# Fitting a helical minibinder to the ribonuclease P protein

How do you grip a surface where arginines and lysines sit among hydrophobic side chains? Covering it means displacing water, and polar groups that lose water need something in return. That is the problem posed by the protein component of bacterial ribonuclease P, here paired with an 86-residue minibinder.

Target: MRLVASRRYPKRVRLCRRSEVARIFQHGSCKGLGLISIKYLISSCSESRFLVTVSKRAGNAPSRNRLKRLLREAIRHHQHQICQPVDVCFMITKKPQRPVEQTYIESSVHQAFQFLNAQTAED

Starting binder: SVNKEIDRRTAELMARYGGADLSDPKQLAEVIEGMIDILLKQFDIKDTPAMRQKMFNEILEERRKFGFKSVKNFFMYIVFWMELNQ

The two are predicted to dock like this:
């Protein structure tokens, strides 16, 4: 195959086990990135794993589903930059003060991956 | 409105129980009941004795299984799963 990296978001890169999510919430670190926050921990697997949540505070069901889709798409676009596998919960826990644009979500997720790469690539 | 009330009740939960000893069964039970008050409203769940008992048992089992010590971390964990399953 000539394509080196998949930009898809396959099911096995999802955080599905309650124990893995519990470990992140018990022991992981937090980073605020405006509307988006992350909780993260170095992965116990050979690949990074991701989950997204959007609080009911963020809007009605269609609006929340759109935000989830934008987050998942942005994660898929940027996850290949990670030098060491991480487990990350992406969260929108606040009501947006202005309409949320796709470019804003993309930029925030890009910043998240730059931050994560810096935290894990050293040493 | 509803979002402001949920924020206020969450702040009250942390103010009242933020330092609670979750290894103490009495304090854990009080924290879980406080969490249920918030969760019922946040997720628009019908407030019945049967639902409260179901939620209490499920939240208690998560604490027993994973041993959360921080009320804030524990509440955030429970909220995360409930939002994920929306």
């Amino acid at each position: 195959m000539r394509l080196v990296a998949s930009r898809r978001y396959p099911k096995r890169v999802r955080l599905c086990r309650r124990s893995e999510v519990a470990r992140i919430f018990q022991h992981g670190s937090c980073k605020g990135l405006g509307l988006i926050s992350i909780k993260y921990l170095i992965s116990s697997c050979s690949e990074s794993r991701f989950l997204v949540t959007v609080s009911k505070r963020a809007g009605n069901a269609p609006s929340r589903n759109r935000l989830k889709r934008l987050l998942r798409e942005a994660i898929r676009h940027h996850q290949h930059q990670i030098c060491q596998p991480v487990d990350v919960c992406f969260m929108i826990t606040k009501k947006p003060q202005r309409p949320v644009e796709q470019t804003y979500i993309e930029s925030s997720v890009h910043q998240a991956f730059q931050f994560l790469n810096a935290q894990t690539a050293e040493d | 409105s509803v979002n402001k009330e949920i924020d206020r009740r969450t702040a009250e939960l942390m103010a009242r129980y933020g330092g609670a000893d979750l290894s103490d069964p009495k304090q854990l039970a009080e924290v879980i009941e406080g969490m249920i008050d918030i969760l019922l409203k946040q997720f628009d769940i019908k407030d019945t004795p049967a639902m409260r008992q179901k939620m209490f048992n499920e939240i208690l089992e998560e604490r027993r299984k994973f041993g959360f010590k921080s009320v804030k971390n524990f509440f955030m964990y429970i909220v995360f799963w409930m939002e994920l399953n929306q």

All structures and binding effects here come from computation, not experiment. Mutations are always in the binder, and each mutant is compared with the parent sequence, meaning the best design so far. Only an improvement replaces it.

## Ile6Asp/Phe43Gln/Phe80Met

Binder Ile6 (helix 1) and Phe43 (helix 2) graze target Arg57 and Lys56, respectively. Binder Phe80 (helix 4) rests against target Val21, Phe25, Leu51, Thr53 and Cys89. Bottom line on this mutant: poorer predicted binding.

The new Asp6 leans on target Arg57 and Gln43 stays marginal, while Met80 misses target Cys89. Methionine may fill that patch less well than a ring, though the mutations are not separated.

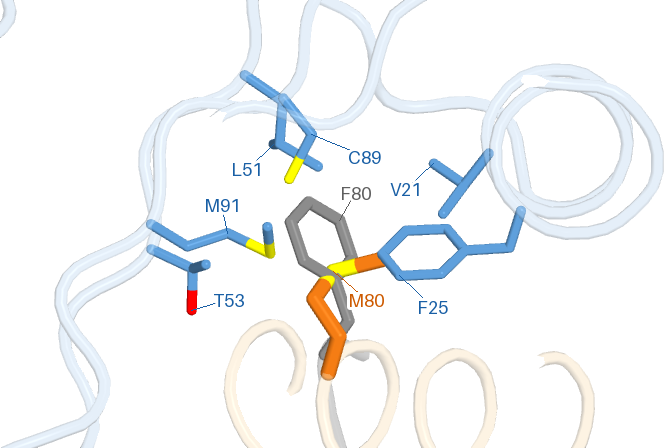
Phe80Met, with the old side chain gray, the new one orange, and target residues including Val21, Phe25 and Cys89 blue. Dashes in these pictures mark polar contacts in a single prediction; the description keeps to bonds found in a majority of the models.

## Glu83Ser

Binder Glu83, on helix 4, lies against target Ser55 and hydrogen-bonds to it. Glu83Ser is predicted to leave the binder holding the target less tightly.

Serine only brushes target Thr53. A short, neutral side chain is probably a poor substitute for a carboxylate beside this basic stretch.

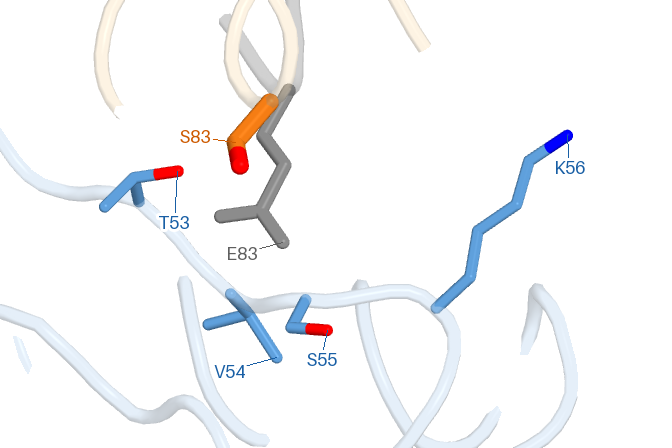
Glu83Ser with target Thr53 through Lys56.

## Gln86Asp

The binder's last residue, Gln86, touches and hydrogen-bonds to target Lys56. Per the model, Gln86Asp probably leaves recognition of the target intact.

Aspartate forms salt bridges with target Lys56 and Arg64. At a chain end, their benefit may be cancelled by the cost of shedding water and losing mobility.

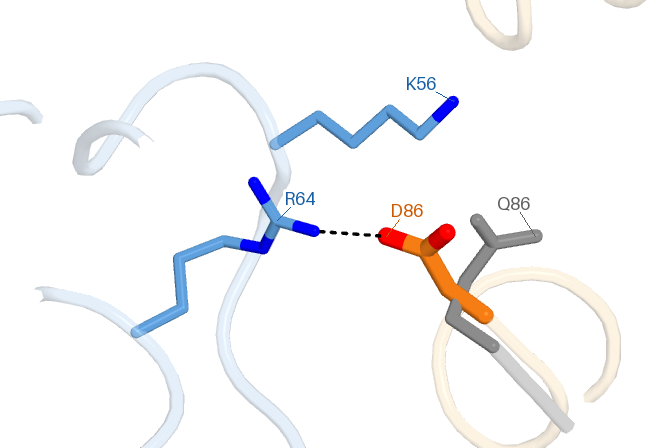
Gln86Asp with target Lys56 and Arg64.

## Gln42Ile/Phe68Gln/Glu83Phe

Binder Gln42 (helix 2) has no lasting contact, loop residue Phe68 covers target Ala22, Phe25 and Gln26, and binder Glu83 bonds to target Ser55. Predicted binding after these mutations is far worse than that of the parent sequence.

The mutant cannot be placed reliably on the target. Losing an aromatic contact and a polar one together is a plausible cause.

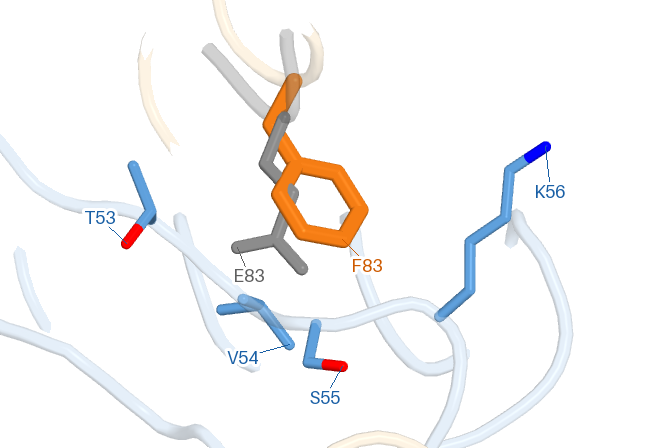
Glu83Phe, laid onto the earlier design's pose, with target Thr53 through Lys56.

## Glu83Asp

This shortens binder Glu83, the partner of target Ser55, by one methylene. Think of Glu83Asp as a large upgrade to predicted binding. It enters the parent sequence.

Aspartate stays against target Ser55 and hydrogen-bonds to the backbone of target Lys56. Elsewhere, binder Gln42 meets target Arg57, and binder Asn73 bonds to target Lys39. The shorter acid probably presents its charge at the right distance from the backbone, with less flexibility to give up.

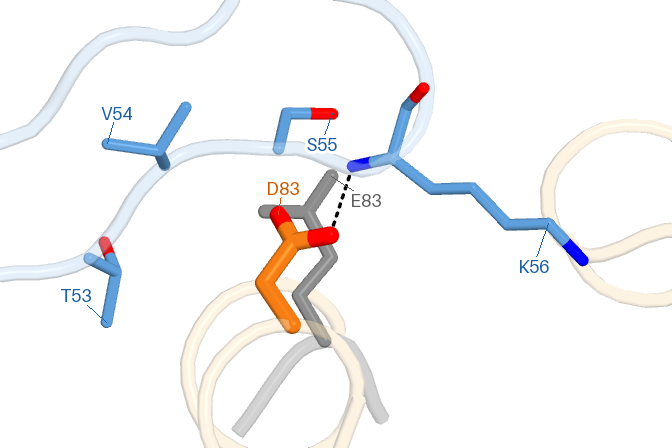
Glu83Asp with target Thr53 through Lys56.

## Gly67Tyr/Phe80Leu/Met82Trp

In the binder, loop residue Gly67 skims target Gln26, Phe80 fills the hydrophobic patch, now including target Met91, and Met82 (helix 4) has no regular partner. With these mutations, modelled binding is far poorer.

No dependable bound arrangement emerges. Leucine may underfill the patch, or the bulky newcomers may distort the binder.

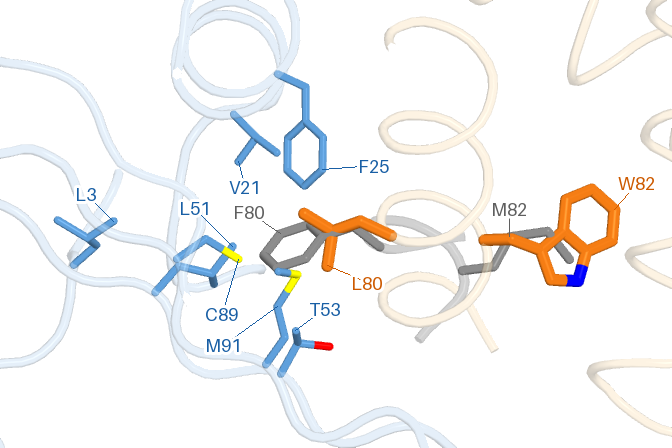
Phe80Leu/Met82Trp with target residues including Leu3, Phe25, Leu51 and Met91.

## Ile6Gln/Ile78Arg/Leu84Phe

Binder Ile6 now rests on target Arg57. On binder helix 4, Ile78 makes no consistent contact, while Leu84 touches target Leu51 and Thr53. The bottom line is much poorer predicted binding.

Binder Gln6 disengages, Phe84 retains only target Leu51, and Arg78 brings positive charge near target Arg18. The salt bridge from binder Asp7 to target Arg57 also goes. Repulsion and disturbed packing could both contribute.

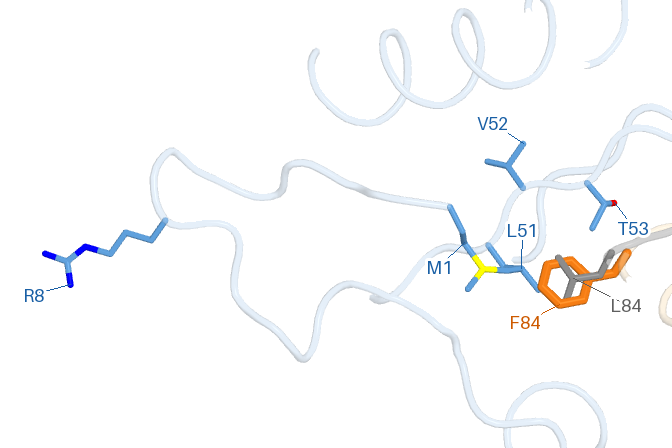
Leu84Phe with target residues including Leu51, Val52 and Thr53.

## Glu62Arg

Binder Glu62, on helix 3, forms a salt bridge with target Arg18. Reversing its charge is expected to leave the binder attached far less tightly.

Arginine finds no stable partner, binder Phe66 loses target Arg18, and binder Asn73 loses its bond to target Lys39. A cation facing a cation probably unsettles the surrounding interface.

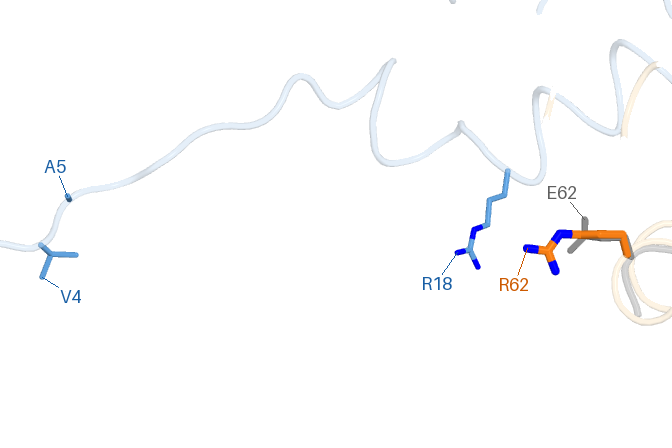
Glu62Arg with target Val4, Ala5 and Arg18.

## Asn3Gly

Binder Asn3, on helix 1, lies against target Arg57 and hydrogen-bonds to it through both backbone and side chain. Per the model, Asn3Gly probably impairs recognition.

Glycine keeps none of this, and binder Gln42 also lets go of that arginine. The lost bonds are a likely cause, perhaps compounded by glycine loosening the helix.

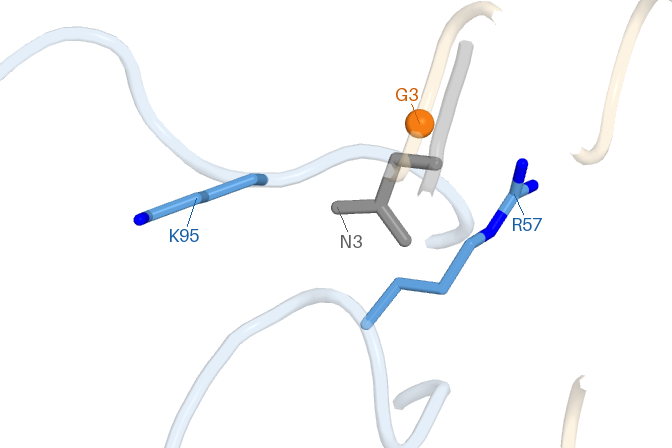
Asn3Gly with target Arg57 and Lys95.

## Met76Glu

Binder Met76, on helix 4, sits against target Phe25. Computed binding after Met76Glu is better than that of the parent sequence, so the mutation is kept.

Glutamate preserves that contact and pairs with target Lys39, which gives up its bond to binder Asn73. It seems to suit the edge of a hydrophobic patch: its methylenes cover the ring while its carboxylate makes a salt bridge.

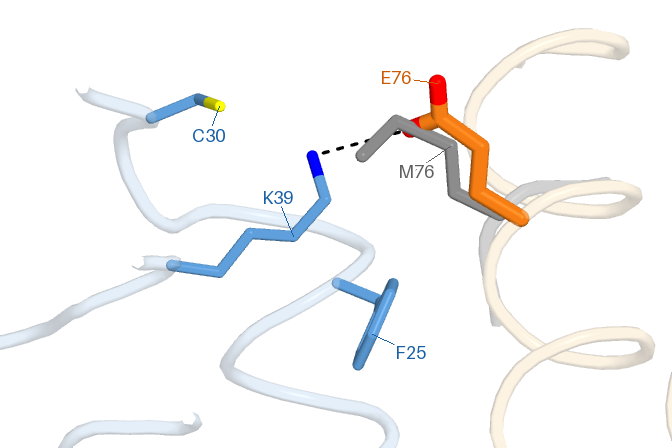
Met76Glu with target Phe25, Cys30 and Lys39.

## Lys41Leu/Glu62Trp/Trp81Met

In the binder, Lys41 (helix 2) has no settled contact, Glu62 pairs with target Arg18, and Trp81 (helix 4) presses on target Arg18 and Val21. Think of this trio as a predicted upgrade. All three join the parent sequence.

Leu41 remains uninvolved, Trp62 merely grazes the arginine, and Met81 keeps both partners. Binder Tyr77 gains a hydrogen bond to the backbone of target Arg18, and binder Asp83 reaches target Thr53. A slimmer residue 81 may allow closer seating, but no single mutation can take the credit. The salt bridge at binder position 62 appears dispensable here.

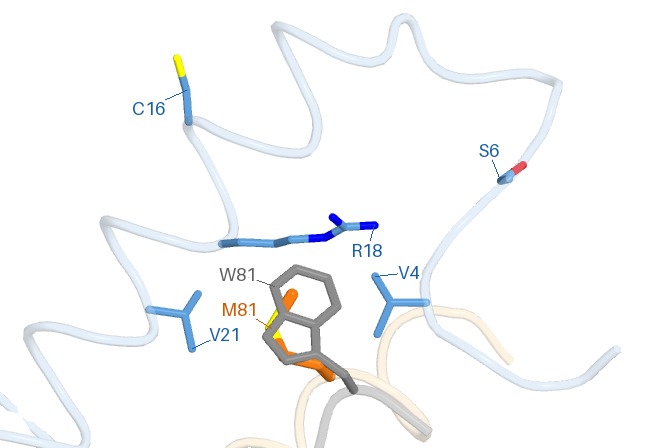
Trp81Met with target residues including Arg18 and Val21.

## Phe66Tyr

Binder Phe66, on helix 3, lies across target Arg18, Ser19 and Ala22, and its backbone bonds to target Gln26. If Phe66Tyr is made, predicted binding is comparable.

Tyrosine reproduces these contacts, so its hydroxyl apparently adds little.

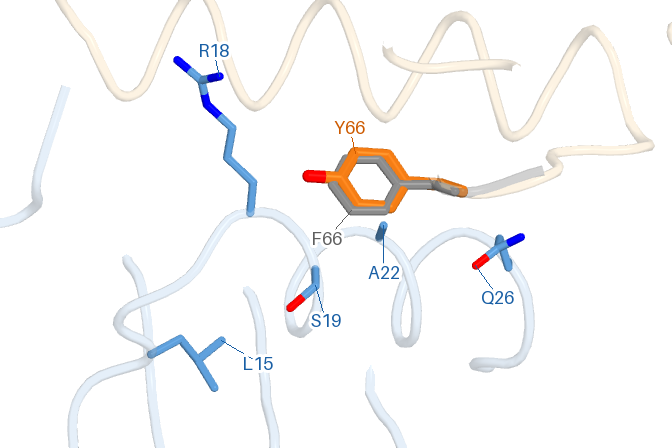
Phe66Tyr with target Leu15, Arg18, Ser19, Ala22 and Gln26.

## Phe68Gly

This removes the binder loop's ring from target Ala22, Phe25 and Gln26. Bottom line on Phe68Gly: far poorer computed binding.

Glycine scarcely reaches target Gln26. Binder Phe66 abandons its usual packing for target Phe25 and Gln26, as though sliding into the vacancy. The missing ring probably both buries hydrophobic surface and positions its neighbor.

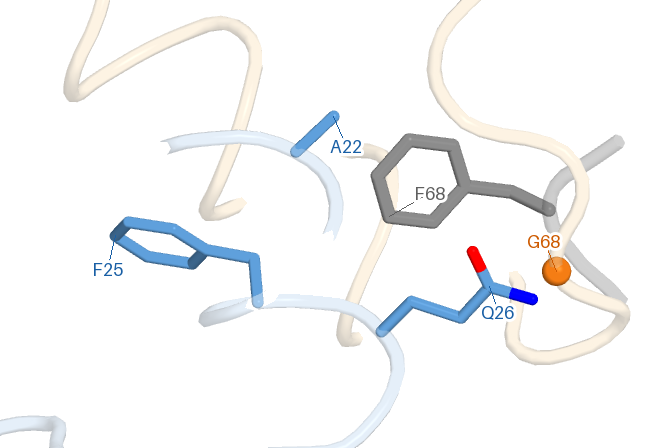
Phe68Gly with target Ala22, Phe25 and Gln26.

## Phe68Ser/Tyr77Phe/Asp83Ser

Binder Phe68 and Tyr77 (helix 4) both cover target Ala22 and Phe25. The tyrosine also bonds to the target backbone at Arg18, as binder Asp83 does at target Lys56. These mutations probably leave the modelled binder holding on far less tightly.

Ser68 loses contact, Phe77 keeps its packing without the hydrogen bond, and Ser83 touches only target Thr53. Earlier single mutants implicate positions 68 and 83, so the hydroxyl's own worth remains unknown.

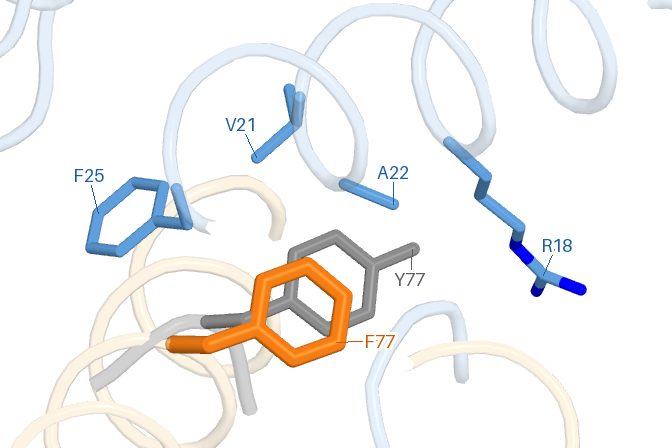
Tyr77Phe with target Arg18, Val21, Ala22 and Phe25.

## Asp7Leu/Glu76Trp/Leu84Ile

Binder Asp7 (helix 1) and Glu76 form salt bridges with target Arg57 and Lys39, respectively, and binder Leu84 touches target Thr53. Per the model, this combination probably impairs recognition.

Trp76 still covers target Phe25 and Ile84 still meets target Thr53, but both salt bridges vanish, along with a backbone bond from binder Asn3. Losing the acids is the simplest explanation.

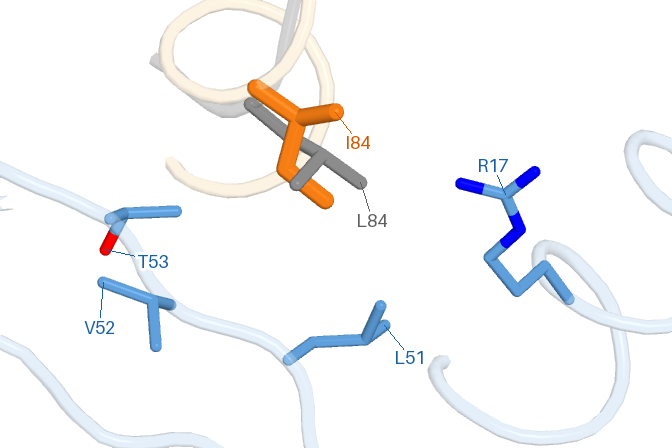
Leu84Ile with target Arg17, Leu51, Val52 and Thr53.

## Gln86Thr

Binder Gln86 now only brushes target Lys56, Arg64 and Lys68. Predicted binding after Gln86Thr is on par with that of the parent sequence.

Threonine's backbone bonds to target Lys68, but a contact at this presumably mobile end again seems worth little.

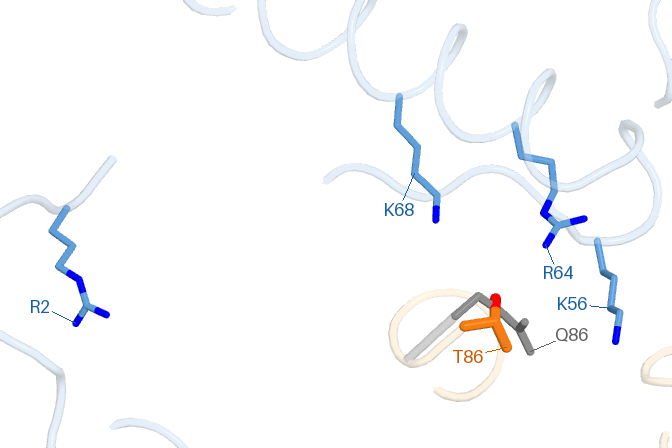
Gln86Thr with target Arg2, Lys56, Arg64 and Lys68.

## Ile6Phe/Asp83Thr/Asn85Ser

In the binder, Ile6 leans on target Arg57, Asp83 engages target Thr53, Ser55 and Lys56, and Asn85 (helix 4) skims target Leu3. Think of this mutant as a downgrade in predicted binding.

Phe6 hardly reaches the arginine, Thr83 retains only target Thr53, and Ser85 disengages. Binder Asn3 and Gln42 also lose contacts with target Arg57. The missing carboxylate and the loosened hold on that arginine may both matter.

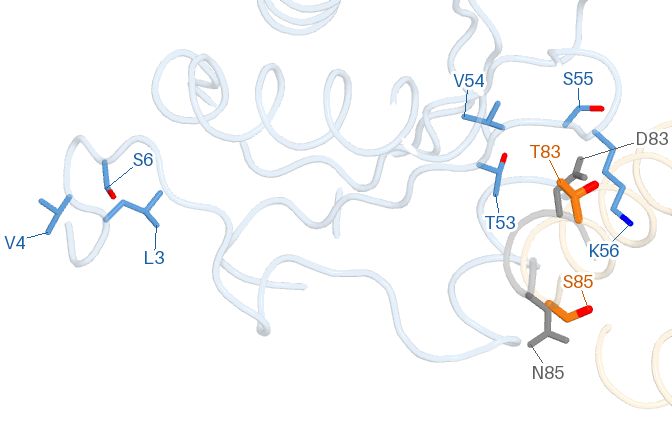
Asp83Thr/Asn85Ser with target residues including Leu3, Thr53, Ser55 and Lys56.

## Phe66Glu

An acid replaces the binder ring that spans target Arg18, Ser19 and Ala22. If Phe66Glu is made, binding is expected to be comparable.

Glutamate keeps target Ser19 and Ala22 and the backbone bond to target Gln26, but does not pair with the arginine. As that bond needs no particular side chain, the ring appears optional.

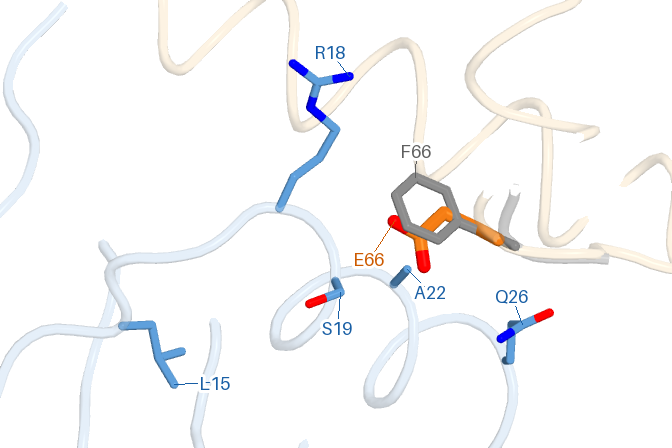
Phe66Glu with target Leu15, Arg18, Ser19, Ala22 and Gln26.

## Met82Ile

Binder Met82 makes glancing contact with target Leu3. Bottom line on Met82Ile: predicted binding is essentially unaffected.

Isoleucine has no persistent partner, while the backbone of binder Phe43 gains a bond to target Lys56. Position 82 is probably too peripheral for this modest swap to matter.

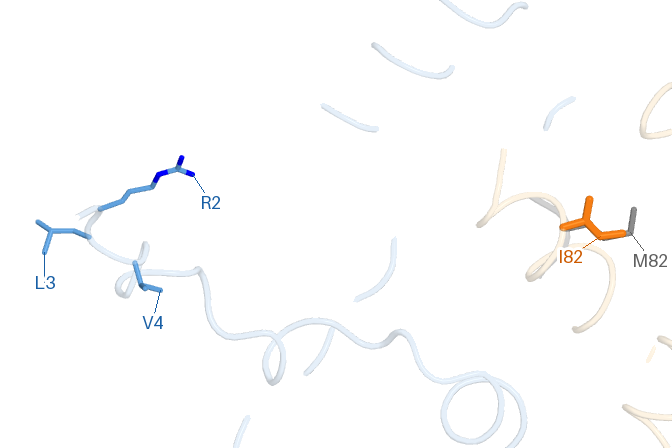
Met82Ile with target Arg2, Leu3 and Val4.

## What this target wants from a binder

The best design carries Lys41Leu/Glu62Trp/Met76Glu/Trp81Met/Glu83Asp and is predicted to bind far better than the starting binder.

Final binder: SVNKEIDRRTAELMARYGGADLSDPKQLAEVIEGMIDILLLQFDIKDTPAMRQKMFNEILEWRRKFGFKSVKNFFEYIVFMMDLNQ

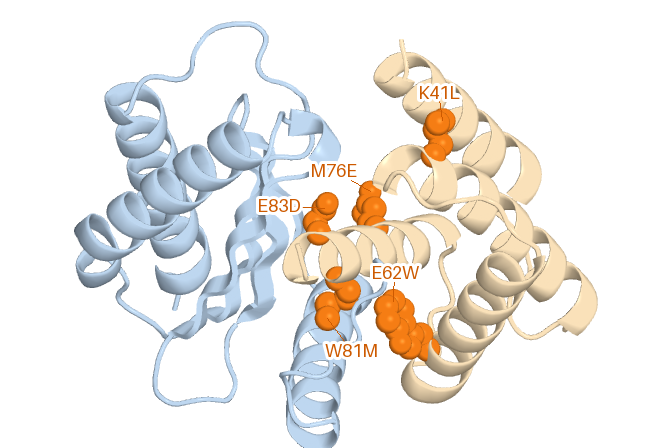
The final complex, with the target pale blue, the binder pale orange and side chains that differ from the start as orange spheres.

The predictions favor an aromatic center, with binder Phe68, Tyr77 and Phe80 gathered around target Phe25. The evidence is firmest for Phe68, since the others change only in combinations. Beside them, binder Met81 covers target Arg18 and Val21, and binder Leu84 covers target Thr53.

Around that center, they favor well-placed polar groups: a short acid at binder position 83 for the backbone of target Lys56, glutamate at 76 for target Lys39, and asparagine at 3, probably helped by Asp7, for target Arg57. Binder positions 66, 82 and 86 tolerate the single substitutions tried, without gain.

To preserve predicted binding, avoid positive charge near target Arg18, loss of the ring at binder position 68, glycine at 3 and neutral residues at 83. Judge each salt bridge by its location, because one beside the hydrophobic center appears to help where those at the chain end do not.